# Fitting an antibody to a 10 kDa chaperonin

This site on the 10 kDa chaperonin from Oligohymenophorea poses a mixed chemical problem: nonpolar side chains lie among lysines, carboxylates and backbone groups. A binder must cover the greasy patches without stranding polar atoms away from water. All structures and binding effects here come from computation, not measurement.

Target: MASQFKKLAPLLNRVLIQKHEPVTKTASGILLQSSEDKQAVGKVVEAGPGQIDSKGNVIPTLVKPGDVVLLPDYGGQKIKLADQEFFIFRDSDIIGILHQ

Starting antibody Fv: VH: QVQLTESGPGLVAPSQSLSITCTVSGFSLIFYDVHWVRQPPGKGLEWLVVIWLLGNEYYNSALKSRLSISKDNSKSQVFLKMNSLQTDDTAMYYCARTNRDIYWGQGTTLTVSS VL: DIELTQSPATLSVTPGDSVSLSCRASQSVFKSLHWYQQKSHESPRLLIKYTSESESGIPSRFSGSGSGTDFTLSINSVETEDFGMYFCQQAFSLRSTFGGGTKLEIK

The predicted pose of the binder on its target:
Amino acid sequence: MASQFKKLAPLLNRVLIQKHEPVTKTASGILLQSSEDKQAVGKVVEAGPGQIDSKGNVIPTLVKPGDVVLLPDYGGQKIKLADQEFFIFRDSDIIGILHQ
Amino acid sequence: QVQLTESGPGLVAPSQSLSITCTVSGFSLIFYDVHWVRQPPGKGLEWLVVIWLLGNEYYNSALKSRLSISKDNSKSQVFLKMNSLQTDDTAMYYCARTNRDIYWGQGTTLTVSS
Amino acid sequence: DIELTQSPATLSVTPGDSVSLSCRASQSVFKSLHWYQQKSHESPRLLIKYTSESESGIPSRFSGSGSGTDFTLSINSVETEDFGMYFCQQAFSLRSTFGGGTKLEIK
């Protein structure tokens, strides 16, 4: 059912995210078990316009397409678009934008 | 200042292998994806490969058997390798940083000639 | 791979004309579509990122619009420095691709 859909416009403060699954490989192709905590990282594909406050003003979503974000350990609604897997988060649930 | 600088051999004989280095400054490779793109003389842009900030690699499907990418985050270097060079691999080779803010290197010319 | 079709292939105009360049994707790329300008013997110059966001230092006469599969780069009142090649790039897919380009030339 959801795999038939190819497009989605996030509403309010919702954000469409493509999660990155970290992989560590040596030059020989051996996968390394990292002792570091795995962090859920994603790339913003599209962001909703923002929430509406009690006066009718739009509070813009703080992330933009192309932002790399740190995500919580769980959460987000999984969705399939054009046979690719994405997640919907609220911007308030996104931990932060990864910067240098 | 964000800067990407490509360096390579300039001239290589057919059937040999290419190794080009992208040296970056002003940012860390753990925060950004880096792409390689080439442009043959008088022609359009051809995307080659990307290495993501977390190390995932994705290749141009027509060239994947001849390409490899790797990086050394601590040395701020990204490496492109291409095997079995032919004369039509002659091109300008660029590296580019992407995600939110996009920066390109100045490019390095590769000529494949006997 | 996602194919990008740019049209027209060549656009001949007089300085002062306003023009629109088209980029059509074979499937949705959402807003992950960038526009570049390239002059002879130069590196590509980013003009517009993510459909409509102007890069710093780009003249306001350049603007981008569209979404999904249909994208437009608009140049209001072309100046002599604007002649050259224009490329679109999709950055949605794991394997990025470029359009074949539109040449903007003086009539």

Numbering is sequential along each chain. Antibody residues are marked HC (heavy chain) or LC (light chain), and unmarked residues are the target's. The baseline is the best design so far.

## Trial 1

Problem: Do isoleucine in place of HC Ser28, tyrosine in place of HC Asp33 and asparagine in place of LC Tyr50 favour or disfavour binding?

Solution: They strongly disfavour predicted binding and are dropped. In the baseline, HC Ser28 makes a backbone hydrogen bond with Gln100, HC Asp33 forms a salt bridge with Lys43, and LC Tyr50 covers Pro65 and Gly66. The variant cannot be placed reliably, so its contacts are unknown.

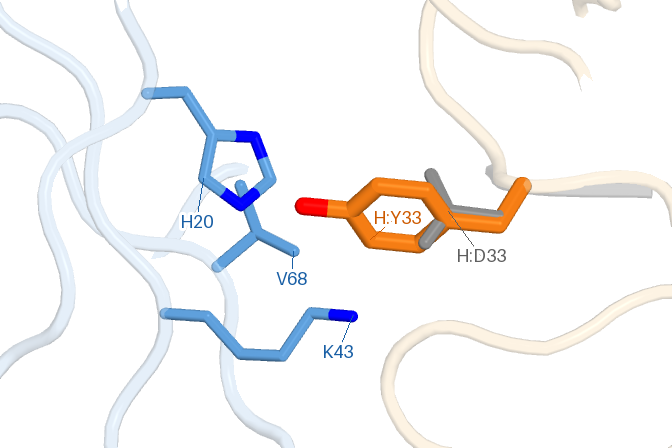
Tyrosine in place of HC Asp33, overlaid on the baseline pose near Lys43, with the old side chain gray, the new orange and target residues blue. Throughout, dashed lines are the polar contacts of just the one model drawn; the description keeps to bonds found in a majority of the models.

## Trial 2

Problem: With tyrosine in place of HC Phe31 and leucine in place of HC Trp52, does the antibody bind less or more avidly?

Solution: About equally avidly, by prediction, so the baseline stays. HC Tyr31 keeps a ring against His99 and Gln100, and HC Leu52 still reaches His20. The salt bridge to Lys43 disappears, suggesting that it is dispensable here.

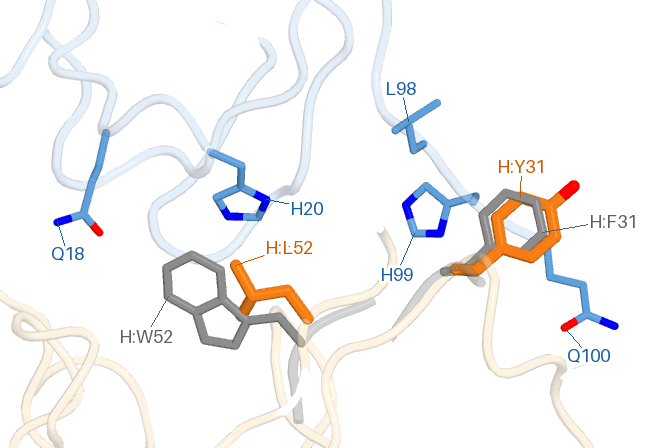
Tyrosine in place of HC Phe31 and leucine in place of HC Trp52, with His20, His99 and Gln100.

## Trial 3

Problem: How do isoleucine in place of HC Ser28, glutamine in place of HC Asn99 and valine in place of HC Arg100 alter recognition?

Solution: Predicted recognition worsens sharply, leaving no dependable pose. In the retained baseline's CDR-H3, HC Asn99 touches Val68, while HC Arg100 pairs with Asp67 and hydrogen-bonds to the Pro65 and Gly66 backbone. Valine lacks arginine's reach and charge, which may contribute.

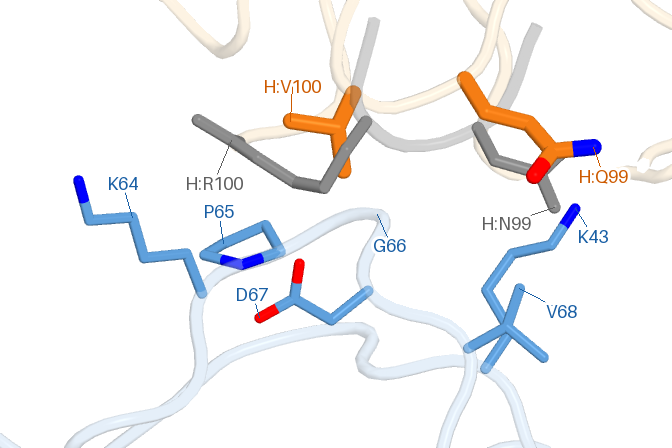
Valine in place of HC Arg100 and glutamine in place of HC Asn99, overlaid on the baseline pose beside Lys64 through Val68.

## Trial 4

Problem: Is binding favoured by serine in place of HC Phe31, valine in place of HC Leu54 and tyrosine in place of HC Asn99?

Solution: Computed binding is heavily disfavoured, and the baseline stands. The smaller residues may sacrifice packing, HC Phe31's against His99 and Gln100 and HC Leu54's against Pro22 and Val41, while tyrosine may crowd Val68. No trustworthy pose confirms this.

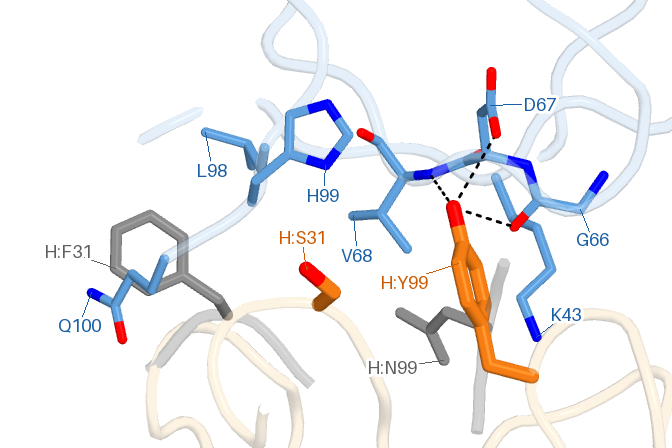
Tyrosine in place of HC Asn99 and serine in place of HC Phe31, with Val68, His99 and Gln100.

## Trial 5

Problem: Is binding tighter or weaker with glutamate in place of HC Asp33 and leucine in place of HC Arg100?

Solution: It is predicted to be far weaker, with an uncertain pose, and neither mutation is kept. Glutamate preserves the charge facing Lys43, whereas leucine cannot pair with Asp67, making it the likelier cause.

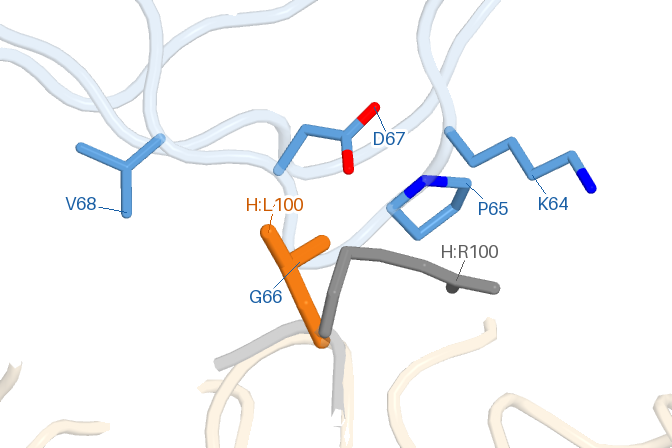
Leucine in place of HC Arg100, overlaid on the baseline pose near Lys64 and Asp67.

## Trial 6

Problem: What happens to recognition with glutamine in place of HC Asp33 and lysine in place of HC Arg100?

Solution: Modelled recognition becomes much worse, and the baseline holds. No clear arrangement emerges. Lysine keeps the positive charge but lacks arginine's broad hydrogen-bonding group. That may matter, though glutamine also removes the charge opposite Lys43.

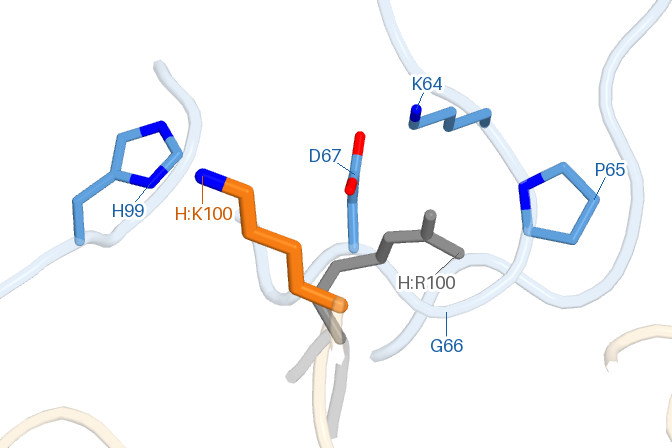
Lysine in place of HC Arg100, beside Lys64 through Asp67.

## Trial 7

Problem: Do lysine in place of HC Asn56 and histidine in place of HC Arg100 help or hinder binding?

Solution: They greatly hinder predicted binding and are discarded. HC Asn56 only grazes Glu21, so suspicion falls on the shorter, mostly neutral histidine, although the variant's placement is too doubtful to tell.

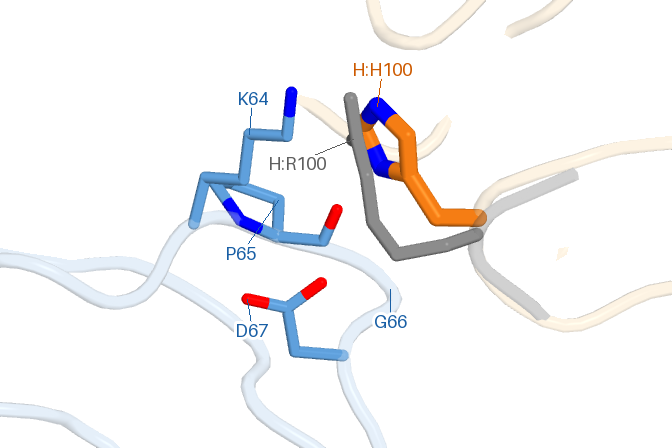
Histidine in place of HC Arg100, beside Lys64 through Asp67.

## Trial 8

Problem: With histidine in place of HC Ser28, threonine in place of HC Tyr32 and serine in place of HC Trp52, is binding less or more avid?

Solution: It is expected to be about as avid, and the baseline remains. The hydrogen bond to Gln100 and salt bridge to Lys43 go, and neither HC Thr32 nor HC Ser52 holds a steady contact. Perhaps in compensation, HC Leu53 meets His20, LC Phe30 meets Phe86, and LC Ala91 makes a backbone hydrogen bond with Lys43.

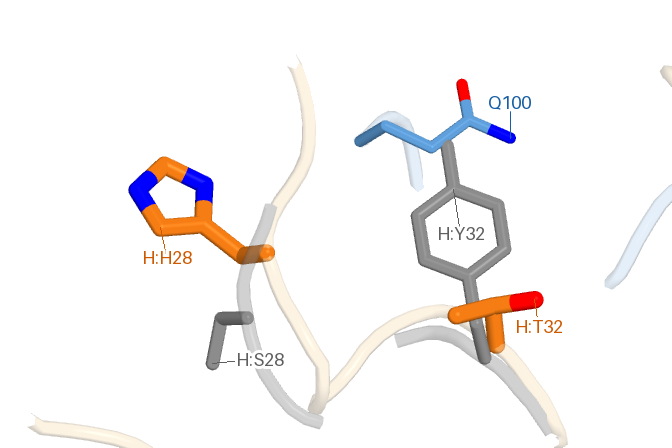
Histidine in place of HC Ser28 and threonine in place of HC Tyr32, with Gln100.

## Trial 9

Problem: How does recognition respond to valine in place of HC Tyr32 and leucine in place of LC Glu53?

Solution: Computed recognition deteriorates severely, without a credible pose, so both are dropped. The original residues merely brush Gln100 and Lys64, respectively, and these contacts do not explain the loss.

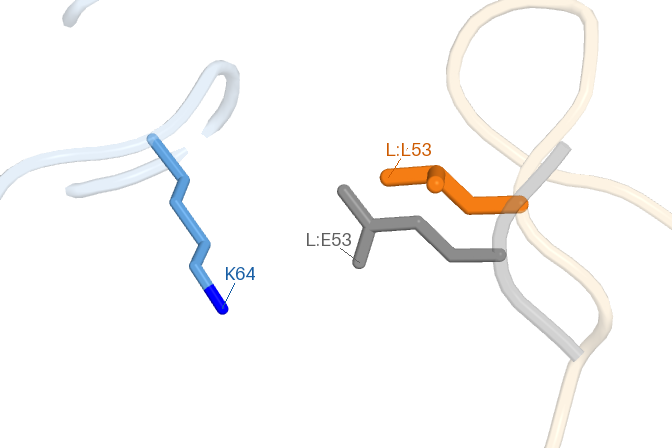
Leucine in place of LC Glu53, near Lys64.

## Trial 10

Problem: Do leucine in place of HC Ser28 and phenylalanine in place of HC Arg100 favour binding?

Solution: They strongly disfavour it in the prediction, and the baseline stays. The pose is unresolved, but a phenyl ring cannot reproduce arginine's polar side-chain contacts, a plausible cost beside Asp67.

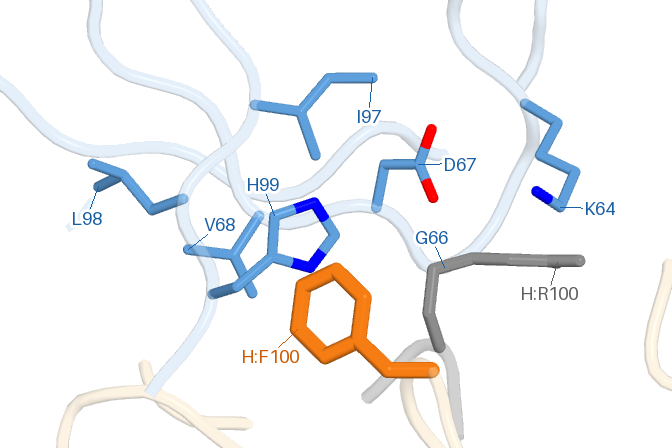
Phenylalanine in place of HC Arg100, with Lys64, Gly66 and Asp67.

## Trial 11

Problem: With tyrosine in place of HC Phe31, glutamine in place of LC Ser32 and leucine in place of LC Phe92, does the antibody bind less or more avidly?

Solution: More avidly, by prediction, and all three enter the baseline. LC Ser32 has no lasting contact, but the longer glutamine reaches from CDR-L1 to hydrogen-bond with the backbone of Val44 and Val45. This may drive the gain, though it is not tested alone. LC Leu92 keeps Val45 and Phe86 but releases Gln84, HC Tyr31 preserves the ring's contacts, and LC Ser28 now meets Lys7.

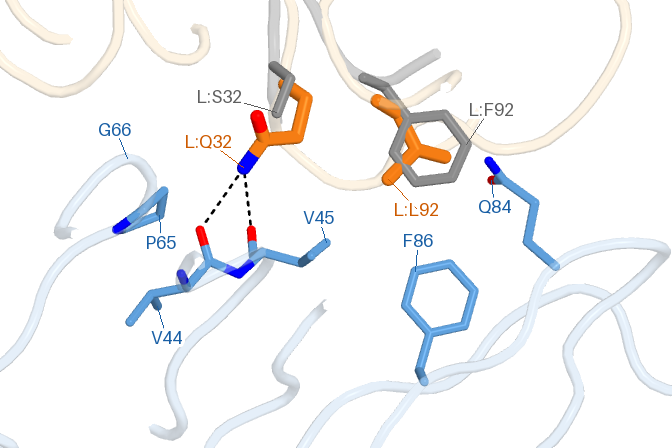
Leucine in place of LC Phe92 and glutamine in place of LC Ser32, with Val44, Val45 and Phe86.

## Trial 12

Problem: How do phenylalanine in place of HC Trp52 and tryptophan in place of LC Tyr50 alter recognition?

Solution: Predicted recognition improves, and both are carried forward. HC Phe52 keeps His20 but loses contact with Lys43. LC Trp50 still covers Pro65 and Gly66, where a broader ring may fit better. HC Tyr31 picks up Leu98, and HC Arg100 regains its backbone hydrogen bond with Gly66 while losing the Asp67 salt bridge, suggesting that arginine offers more than charge.

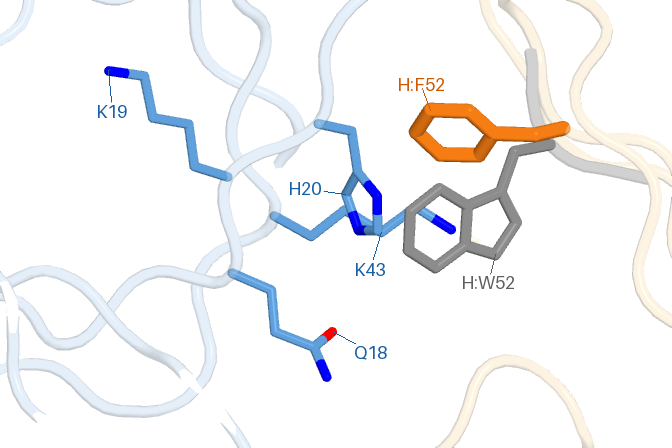
Phenylalanine in place of HC Trp52, near His20 and Lys43.

## Trial 13

Problem: Do threonine in place of HC Ser28, tyrosine in place of LC Phe30 and glutamine in place of LC Leu94 favour or disfavour binding?

Solution: They favour modelled binding and join the baseline. LC Tyr30 keeps Leu16 and Val45, trades Leu81 and Phe86 for Lys7 and Glu46, and hydrogen-bonds to the Leu8 backbone. A hydroxyl-bearing ring plausibly suits this partly polar patch. Credit may be shared, since HC Thr28 adds packing to the bond with Gln100. LC Gln94, like leucine, only skims His20.

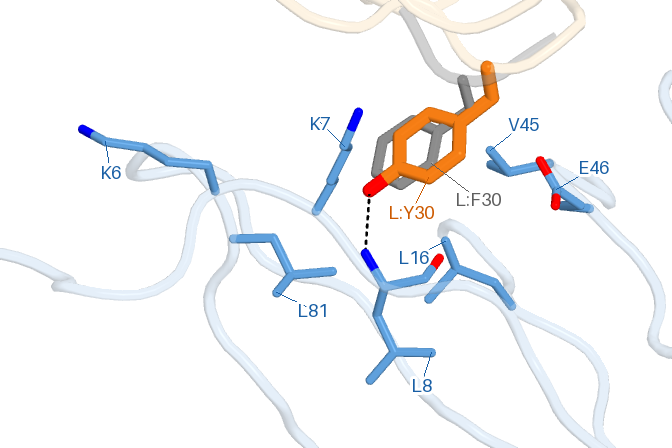
Tyrosine in place of LC Phe30, with Lys7, Leu8, Leu16 and Val45.

## Trial 14

Problem: Is binding tighter or weaker with threonine in place of HC Tyr31, tryptophan in place of LC Ser28 and threonine in place of LC Leu92?

Solution: It is computed to be far weaker, and none is kept. Without a reliable pose, causes remain guesses. The threonines may give up packing against His99, Gln100, Val45 and Phe86, while tryptophan may crowd Lys7.

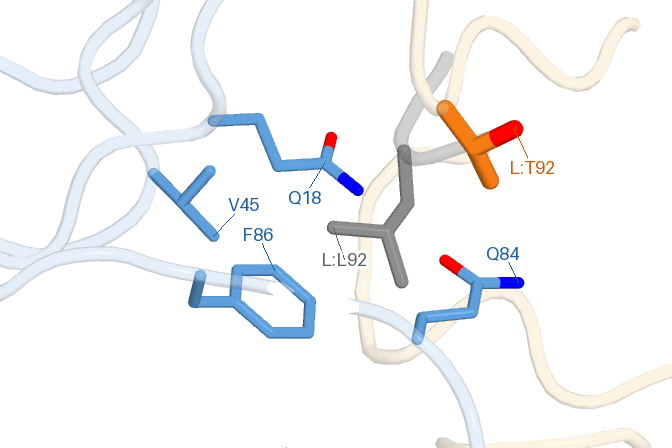
Threonine in place of LC Leu92, with Gln18, Val45 and Phe86.

## Trial 15

Problem: How does recognition change with phenylalanine in place of HC Tyr31, threonine in place of HC Phe52 and tyrosine in place of LC Trp50?

Solution: Predicted recognition worsens, so the baseline stands. Both restored rings keep their partners, but HC Thr52 loses His20 and Lys43. The Lys43 salt bridge breaks, and HC Leu54 leaves Glu21 and Pro22. HC Leu53 and LC Ala91 step in as in trial 8, where serine is tolerated at HC 52, so threonine may not be solely responsible.

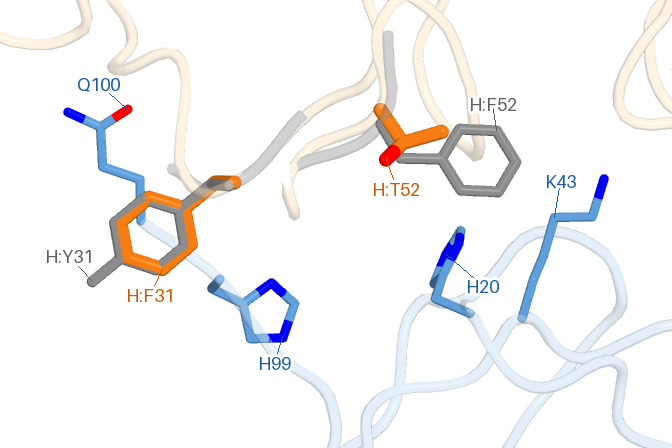
Phenylalanine in place of HC Tyr31 and threonine in place of HC Phe52, with His20, Lys43, His99 and Gln100.

## What the target wants

The best design comes from trial 13 and includes the mutations of trials 11 and 12. Its predicted binding is far better than the starting antibody's, with moderate confidence in the modelled interface.

Final design: VH: QVQLTESGPGLVAPSQSLSITCTVSGFTLIYYDVHWVRQPPGKGLEWLVVIFLLGNEYYNSALKSRLSISKDNSKSQVFLKMNSLQTDDTAMYYCARTNRDIYWGQGTTLTVSS VL: DIELTQSPATLSVTPGDSVSLSCRASQSVYKQLHWYQQKSHESPRLLIKWTSESESGIPSRFSGSGSGTDFTLSINSVETEDFGMYFCQQALSQRSTFGGGTKLEIK

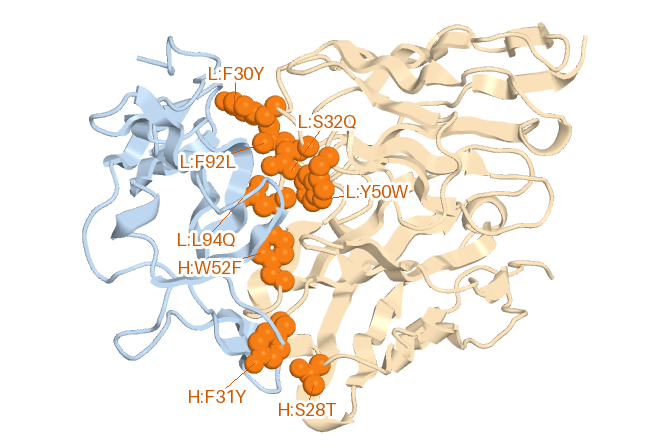
The final complex, with the target pale blue, the antibody pale orange and mutated side chains as orange spheres.

The predictions favour side chains that hydrogen-bond to the target's backbone: LC Gln32 at Val44 and Val45, LC Tyr30 at Leu8, HC Asn56 at Glu21 and HC Arg100 at Pro65. Around these, they favour aromatic cover, with HC Tyr31 on His99 and Gln100, HC Phe52 on His20 and LC Trp50 on Pro65 and Gly66. Leucines at HC 54 and LC 92 meet nonpolar patches, and small, polar HC Thr28 meets Gln100. HC Asp33 and HC Glu57 pair with Lys43 and Lys25, though the Lys43 bridge is sometimes lost without evident cost.

Because the mutations come in groups, the warnings are inferences. The predictions argue against large aliphatic residues at HC 28, small polar residues at HC 31 and, most consistently, replacing HC Arg100, even with lysine.